Fitting a nanobody to platypus THEM4

A phenylalanine sits in a loop of the platypus acyl-coenzyme A thioesterase THEM4, at a site that also includes a greasy stretch of helix. This protein is our target, and the binder is a 126-residue nanobody. All structures and changes in binding here are computed, and none has been measured.

The target sequence: MRVGAWYRGGLLRALLTPPPARGPARLLSGEHGMAQGPASKDYSLPNTSWGRELRGLYEQYMERCKDEAWKRLPSFCDNSMFVGTIMDPTRKDRAAAPEMSMEPPKFTQPPRLFTRSIQGDGLGFEYVTFYNSDQQKAECLFQSGPFLEGAPGFVHGGAIATMIDNLMGTCAILVSGVVMTANLNINYKSPVPLGSTVVLKSQVDRLEGRKMFISCRVHSANQKTLHVEATSLFVKLDPNKNV

The starting nanobody: QVQLVESGGGLVQAGGSLRLSCAASGRTSSILTIGWFRQAPGKEREIVGAIHWLVGLTYYADSVRGRVTISRDYAQNTVYLQMNSLKPEDTAVYYCAALTKGPWKTAKKLEAYDYWGQGTQVTVSS

A model of the two together, with the target as the first chain:
Amino acid sequence: MRVGAWYRGGLLRALLTPPPARGPARLLSGEHGMAQGPASKDYSLPNTSWGRELRGLYEQYMERCKDEAWKRLPSFCDNSMFVGTIMDPTRKDRAAAPEMSMEPPKFTQPPRLFTRSIQGDGLGFEYVTFYNSDQQKAECLFQSGPFLEGAPGFVHGGAIATMIDNLMGTCAILVSGVVMTANLNINYKSPVPLGSTVVLKSQVDRLEGRKMFISCRVHSANQKTLHVEATSLFVKLDPNKNV
Amino acid sequence: QVQLVESGGGLVQAGGSLRLSCAASGRTSSILTIGWFRQAPGKEREIVGAIHWLVGLTYYADSVRGRVTISRDYAQNTVYLQMNSLKPEDTAVYYCAALTKGPWKTAKKLEAYDYWGQGTQVTVSS
Repeated sequence: MRVGAWYRGGLLRALLTPPPARGPARLLSGEHGMAQGPASKDYSLPNTSWGRELRGLYEQYMERCKDEAWKRLPSFCDNSMFVGTIMDPTRKDRAAAPEMSMEPPKFTQPPRLFTRSIQGDGLGFEYVTFYNSDQQKAECLFQSGPFLEGAPGFVHGGAIATMIDNLMGTCAILVSGVVMTANLNINYKSPVPLGSTVVLKSQVDRLEGRKMFISCRVHSANQKTLHVEATSLFVKLDPNKNV
Repeated sequence: QVQLVESGGGLVQAGGSLRLSCAASGRTSSILTIGWFRQAPGKEREIVGAIHWLVGLTYYADSVRGRVTISRDYAQNTVYLQMNSLKPEDTAVYYCAALTKGPWKTAKKLEAYDYWGQGTQVTVSS
């Protein structure tokens, strides 16, 4: 008896339904990033490089997610903020912004998200973002790897700035849609030890037309040290112009 | 400007599983959110769930909570709706839709969606 003899989903196929599609990949989920299949690795799930502080905070935040207000965001290595936008190298559409109206460059490899471009668990940016829709807040747990060294033993200020911009930008996109960073002001108050875990907390302070003002604070895992304060201006892009 | 094509519908036994696909084409750069909706005979169209196209944040309606998963494949401009533990009351025409304007918090509102697919029939037999 041939299953699937009828393309319209024969009853026999339903009765003999194999395990869920992609089932083998779920059985191997503990080794995320092994395959480059269509269901890309979610880099914001725990891996063996996550230290005790990051895992502990992750568990606390996942408890908040049982409350409908908080959600964990997935994170993939493709440029998820720009996939299907002006950064797609195969795209022939009008650019979303005037400065990007030209044909995008052709690369020998597909673009990767900056914060996921360092390959190897624990070597670069290990982070997970949580979003609260009701309060329009985003919070990120970030453990720095050895390839983010700036001054010896400390995280590079640019790596901190990257995480702050990434978090505030994610919040802005969720609240408003496609945005661009217009201004980012960072006050570095205490250096972040390399390999440590910090908590970034952002919120939207005000909206004025297309302008969105967001603030962020970065604390140590135990909340006793304020490492960084930041403010930013994001500008909403009109998707009906230049796209 | 955005075209959406659903596929993967059909007949399935209660307790079974089915995966629907929503292929996006055209000006996909304008998409902020893809929503899945369904309409049973004689009923209003209702949300099943949504995924933010760029960020990947998901929402699921209470009626399907724990039984469905929405995922995306950016290389194929495709969003999937995986449905498990199907019940006869899940029988409906399933639609995907694109939201191109407005914030994530409007993702559960049918009126926020600008573009719609043709729909695909899902029938769950007892």

Numbering runs sequentially along each chain, without an antibody scheme. At the start, the binder's CDR2 loop lies against target F82, L73 and the helix residues T170, I173 and L174. CDR1 reaches target G177, and CDR3 meets target L174 and V175. Each variant makes substitutions in the current lead, the best nanobody so far, and is compared with it.

Does S29D/L99N/W104F make this binder stickier to the target? Prediction: no, much less sticky. In CDR3, W104 rests on target L174 and shares a backbone hydrogen bond with it, while S29 in CDR1 only brushes the target and L99 has no steady contact. The variant cannot be placed reliably. A smaller ring may cover L174 less well, though the two polar substitutions could also be responsible.

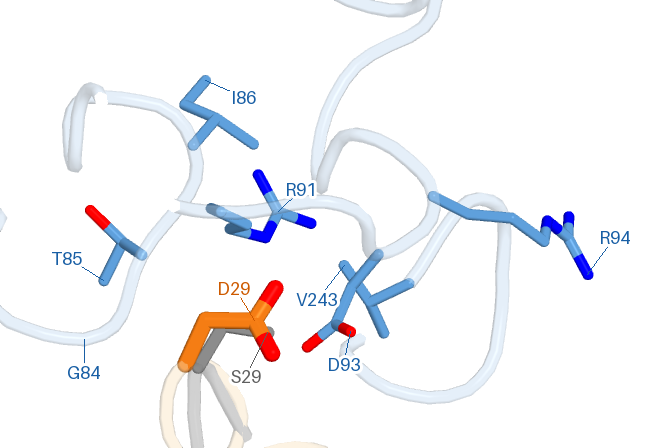
S29D near target G84, T85 and R91, with the variant laid onto the earlier pose, the old side chain gray, the new one orange and target residues blue. Here and below, any dashes link polar atoms that lie close in one sampled model; the text goes by what most predictions agree on, which may be fewer bonds.

Is binding up, down or flat after T58H/T100Y? Prediction: down. T58 in CDR2 makes a backbone hydrogen bond to target K71, and T100 in CDR3 grazes target P239. Both become bulkier rings, which might crowd the interface, but the variant's position is too uncertain to tell.

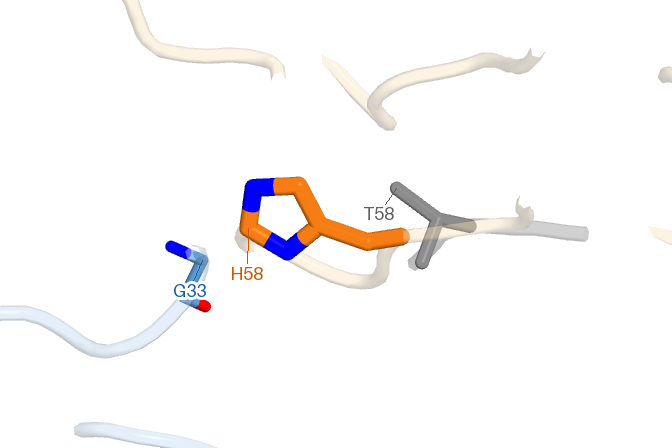
T58H shown with target G33.

Is binding lost with W53L/L54M? Prediction: no, it's gained. In CDR2, W53 hardly reaches target S80 and V83, while L54 covers target F82 and I173 and makes a backbone hydrogen bond to S80. Afterward the binder shifts. L53 takes over the F82 contact and the hydrogen bond, and M54 lies against target M81 and I173. Binder A24, T28 and I31 also close in on F82. Trading a bulky tryptophan for leucine plausibly lets the nanobody gather around that ring, although the two substitutions cannot be separated. This variant becomes the current lead.

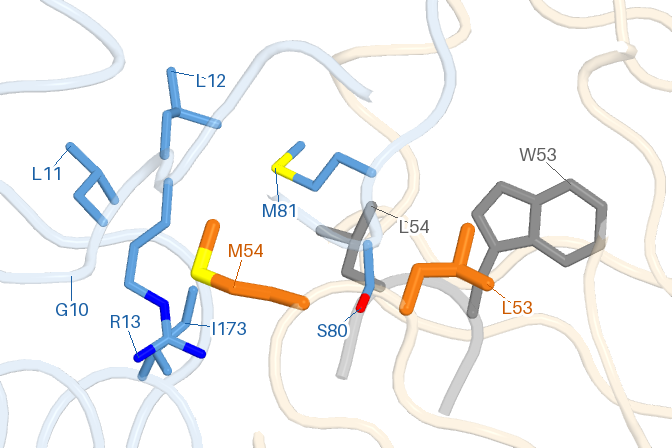
W53L and L54M with target S80, M81 and I173.

Does S29I/S30T/T58D make the binder stickier? Prediction: yes, stickier. In CDR1, S29 and S30 rest on target T85 and P239, whereas in the shifted pose I29 only skims target F82 and G84, and T30 skims L12 and M81. D58 restores the backbone hydrogen bond to target K71, which T58 had come to touch only lightly. Elsewhere, binder R27 loses a hydrogen bond to target P239, binder H52 leaves target I173, and binder R65 loses a salt bridge to target E68. These contacts do not readily explain the gain. All three substitutions carry forward.

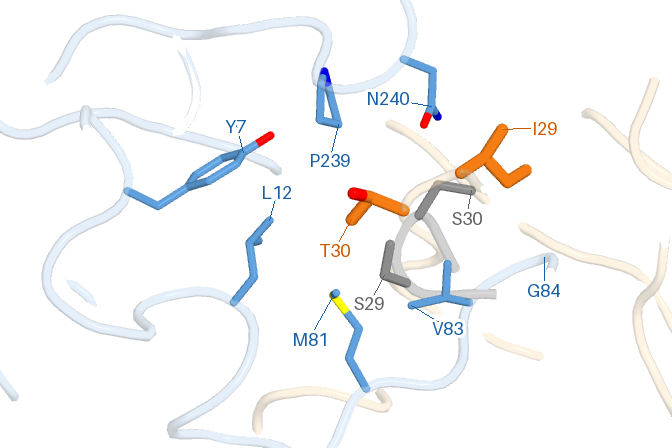
S29I and S30T with target L12, M81, G84 and P239.

Up, down or flat: what does I29L/G102I do to binding? Prediction: sharply down. L29 settles on target T85, a firmer contact than I29 had. In CDR3, however, G102 lies lightly by target S176 and G177, and I102 finds no steady partner. The pose moves and binder W104 stops resting on target L174. A branched side chain in place of glycine may distort the loop that presents the tryptophan.

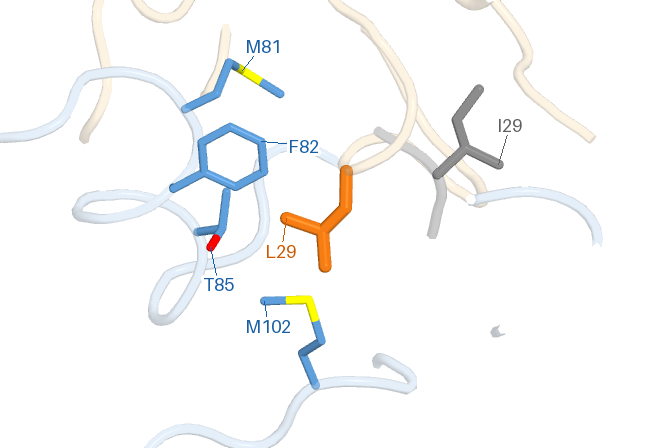
I29L with target M81, F82 and T85, the old binder laid onto the new pose.

Is binding lost with L53V/G56E/G102S? Prediction: yes, it declines steeply. L53 sits against target F82, while G56 grazes target P74 and G102 grazes S176 and G177. No dependable pose emerges. Valine may be too short for the ring, and replacing the glycines could restrict turns in both CDR2 and CDR3.

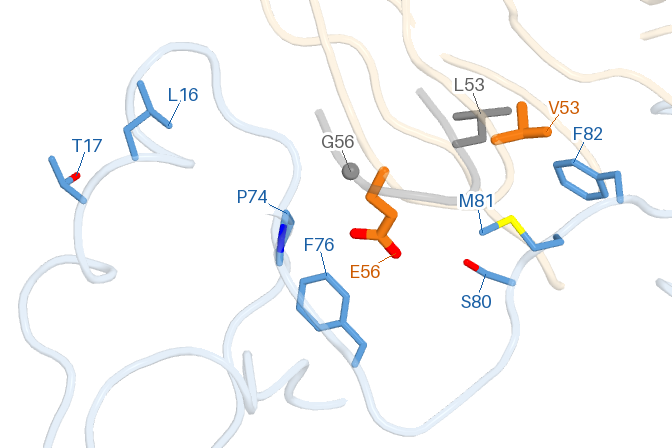
L53V and G56E with target P74, F76 and F82.

Does R27L/L32V/Y59P make the binder stickier? Prediction: no, far less sticky. In CDR1, R27 leans on target I86 and L32 spans target I173, G177 and V178, while Y59 in CDR2 just reaches target K71. The new arrangement is unresolved. Valine could shorten the reach across that nonpolar patch, and proline could disturb the backbone beside the hydrogen bond from binder D58.

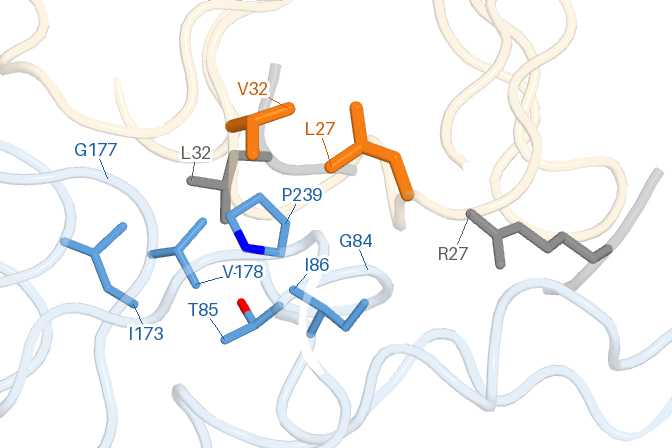
R27L and L32V with target I86, I173, G177 and V178.

Is binding up, down or flat with I34E/L53R/W104F? Prediction: far down. I34 in CDR1 has no steady target contact, but L53 and W104 cover target F82 and L174. With no trustworthy pose, the cause is a matter of inference: arginine brings charge to an oily contact, glutamate may unsettle the nanobody's own core, and phenylalanine offers less surface than tryptophan.

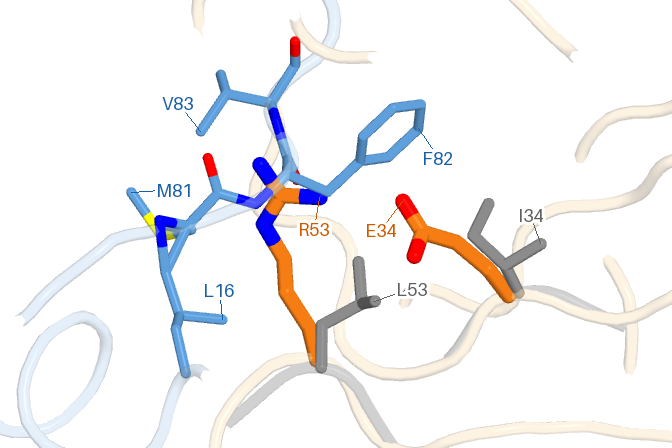
I34E and L53R near target M81, F82 and V83, with the variant laid onto the earlier pose.

Is binding lost with T30I/I31L/G56A? Prediction: yes, a great deal. All three original residues make only glancing contacts: T30 with target L12 and M81, I31 with target F82 through G84, and G56 with target P74. The variant finds no convincing placement, and such light contacts do not explain why. Loop shape may matter here.

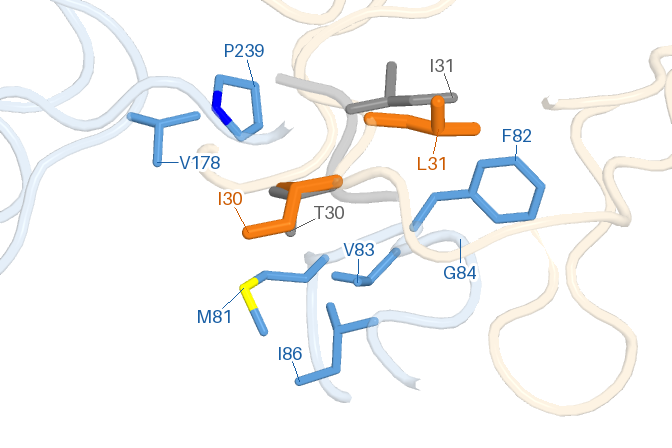
T30I and I31L with target M81, F82, V83 and G84.

Does R27I/H52W make the binder stickier? Prediction: no, much less sticky. R27 lies on target I86, and H52 in CDR2 lies on target L174. Greasier replacements might seem to suit those partners, yet the variant cannot be positioned with confidence. Tryptophan may be too large beside the helix, though the loss of arginine could matter too.

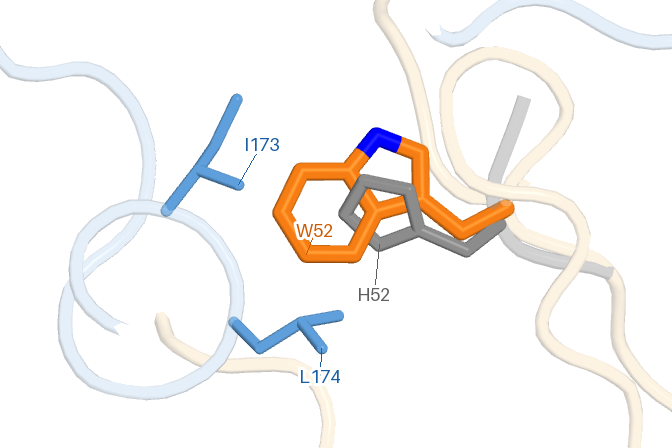
H52W beside target I173 and L174, with the variant laid onto the earlier pose.

Up, down or flat: where does binding go after V55I/L57I/T100L? Prediction: up. In CDR2, I55 keeps valine's contacts with target L73, T170 and L174 and adds I173. I57 stays on target K71 and L73 but gives up Y131 and L174. L100, like the threonine before it, only brushes target V178. As the pose adjusts, binder K101 meets V178 with both nonpolar contact and a backbone hydrogen bond, and binder P103 settles on target S176. Fuller coverage of the helix and closer seating of CDR3 are plausible reasons, with no single substitution proven responsible. This is now the current lead.

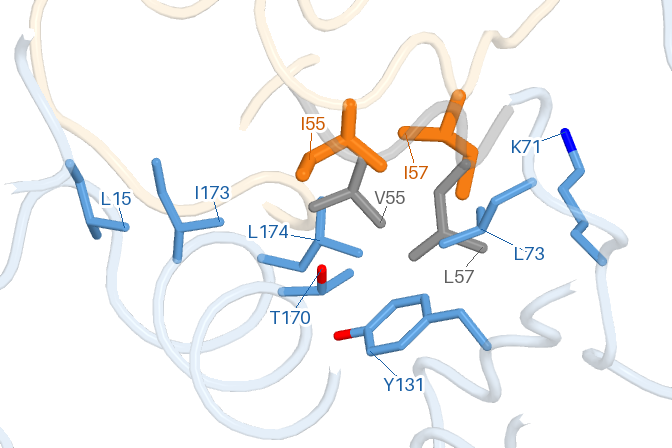
V55I and L57I with target K71, L73, Y131, T170, I173 and L174.

Is binding lost with G26T/T28H/L53H? Prediction: yes, it declines. In CDR1, G26 skims target G84, T85 and M87, and T28 rests on T85, while L53 covers target F82. None of the replacements holds a steady contact, and the shifted binder also pulls its framework residue V79 off F82. Polar histidine may be a poorer partner for that ring than leucine.

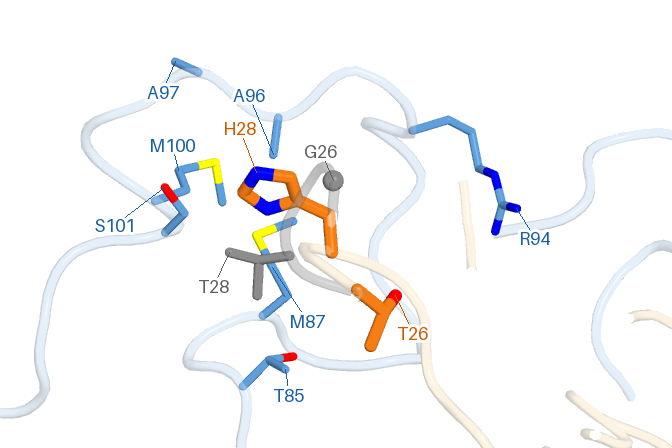
G26T and T28H with target T85, M87 and R94.

Does I31T/I55L make the binder stickier? Prediction: no, far less sticky. In the current lead, I31 lies against target F82 and shares a backbone hydrogen bond with it, and T31 keeps neither interaction in the altered pose. L55 retains target T170 and L174 but loses L73 and I173. Isoleucine's nonpolar bulk may count at the first position and its branching pattern at the second, since both hydrophobic patches suffer.

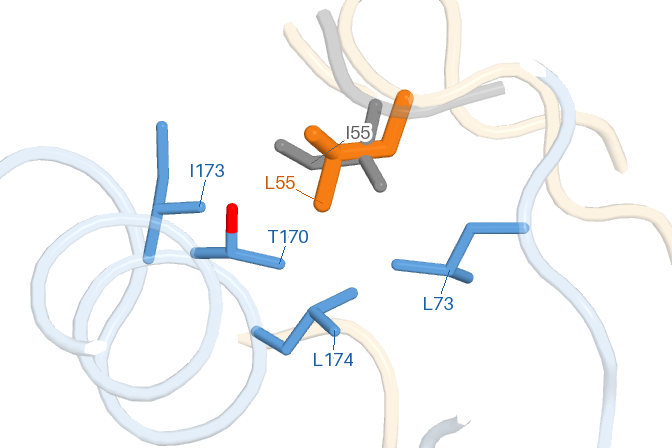
I55L with target L73, T170, I173 and L174.

Is binding up, down or flat after L53S/W104M? Prediction: steeply down. A small polar serine replaces the leucine on target F82, and a flexible methionine replaces the broad ring on target L174. No reliable pose results, perhaps because both contacts are thinned at once.

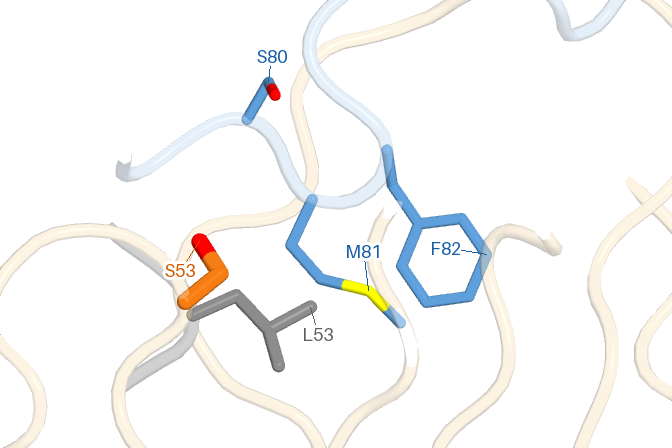
L53S with target S80, M81 and F82.

Is binding lost with I51L/L53Y/D58A? Prediction: yes, heavily. Position 51 in CDR2 has no steady target contact before or after. A58 keeps the backbone hydrogen bond to target K71, so that bond does not require aspartate. The visible difference is at 53, where tyrosine lies on target M81 instead of F82 as the binder shifts. Like the original tryptophan, it may be too bulky for leucine's place.

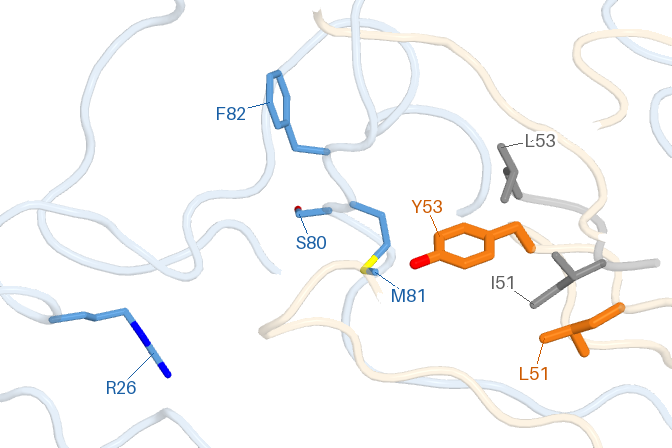
I51L and L53Y with target S80, M81 and F82.

Does G56E/G102A make the binder stickier? Prediction: no, much less sticky. G56 grazes target P74, whereas E56 lies against target F76. A102 brushes target G177 just as glycine does. Despite the added contact, the binder moves and its V79 leaves target F82. One or both glycines may allow a loop shape that a side chain hinders.

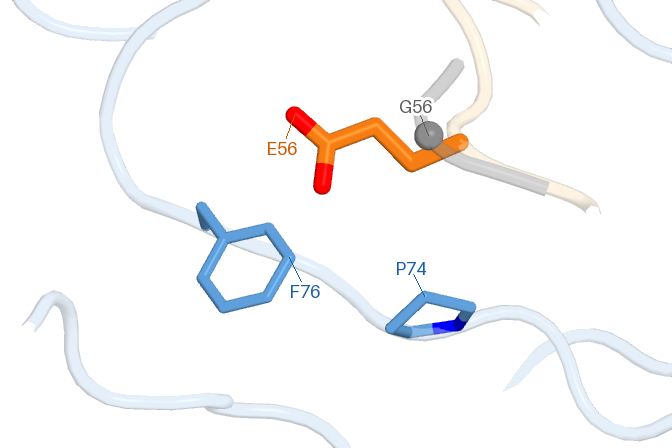
G56E with target P74 and F76.

Up, down or flat: how does binding respond to R27T/I31F/D58F? Prediction: far down. R27 now only skims target G84, T85 and M87, but I31 holds target F82 and D58 makes the backbone hydrogen bond to target K71. The variant's placement is uncertain. A phenylalanine at 31 could in principle stack with F82, but it or the other new ring may simply not fit.

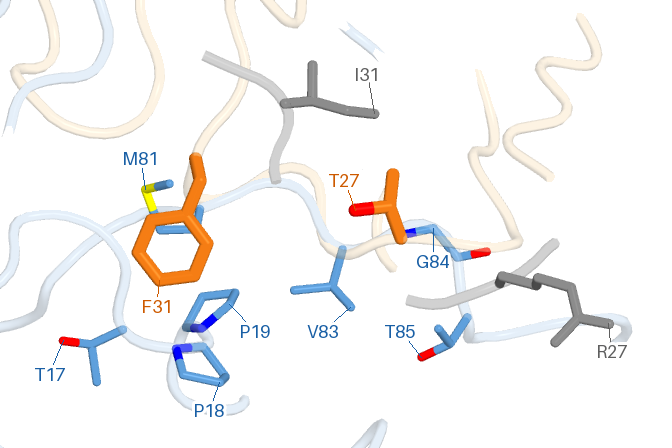
R27T and I31F near target M81, V83, G84 and T85, with the variant laid onto the earlier pose.

The best design overall is the lead established by V55I/L57I/T100L, which also carries W53L/L54M and S29I/S30T/T58D. It is predicted to bind far better than the start, with moderate confidence in the modelled interface.

Its sequence: QVQLVESGGGLVQAGGSLRLSCAASGRTITILTIGWFRQAPGKEREIVGAIHLMIGIDYYADSVRGRVTISRDYAQNTVYLQMNSLKPEDTAVYYCAALLKGPWKTAKKLEAYDYWGQGTQVTVSS

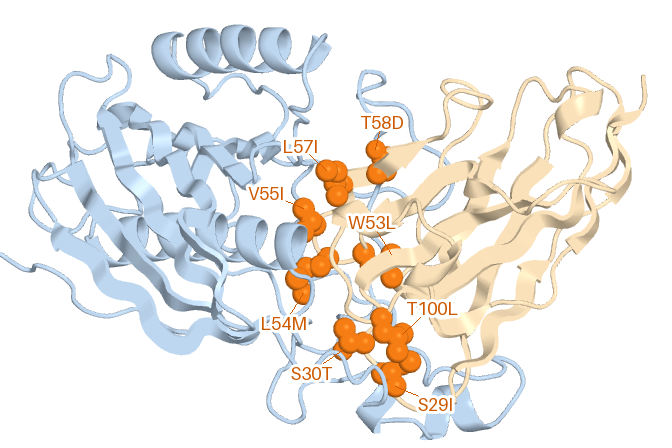
The final complex, with the target pale blue, the binder pale orange and side chains that differ from the start as orange spheres.

The predictions favor a binder that surrounds target F82 with modestly sized, mostly nonpolar side chains. Binder I31 and L53 do this alongside A24, I34, N77 and V79, so the framework contributes as well as the loops. Leucine is the preferred residue at 53, where variants carrying smaller, polar, charged or aromatic alternatives all fare worse.

The other main surface is the target helix bearing T170, I173 and L174, together with nearby L73 and V178. Here the predictions favor aliphatic side chains at binder L32, M54, I55 and I57, histidine at 52 and the broad ring of W104. Backbone hydrogen bonds complete the fit, joining binder I31, D58, K101 and W104 to target F82, K71, V178 and L174, respectively.

Because substitutions always come in groups, these preferences are inferences. They argue against putting charge or polarity beside target F82, adding large rings at binder 31, 52, 53 or 58, shrinking W104, or replacing G56 and G102. What this target appears to want is close, well-shaped hydrophobic contact from loops that keep their turns.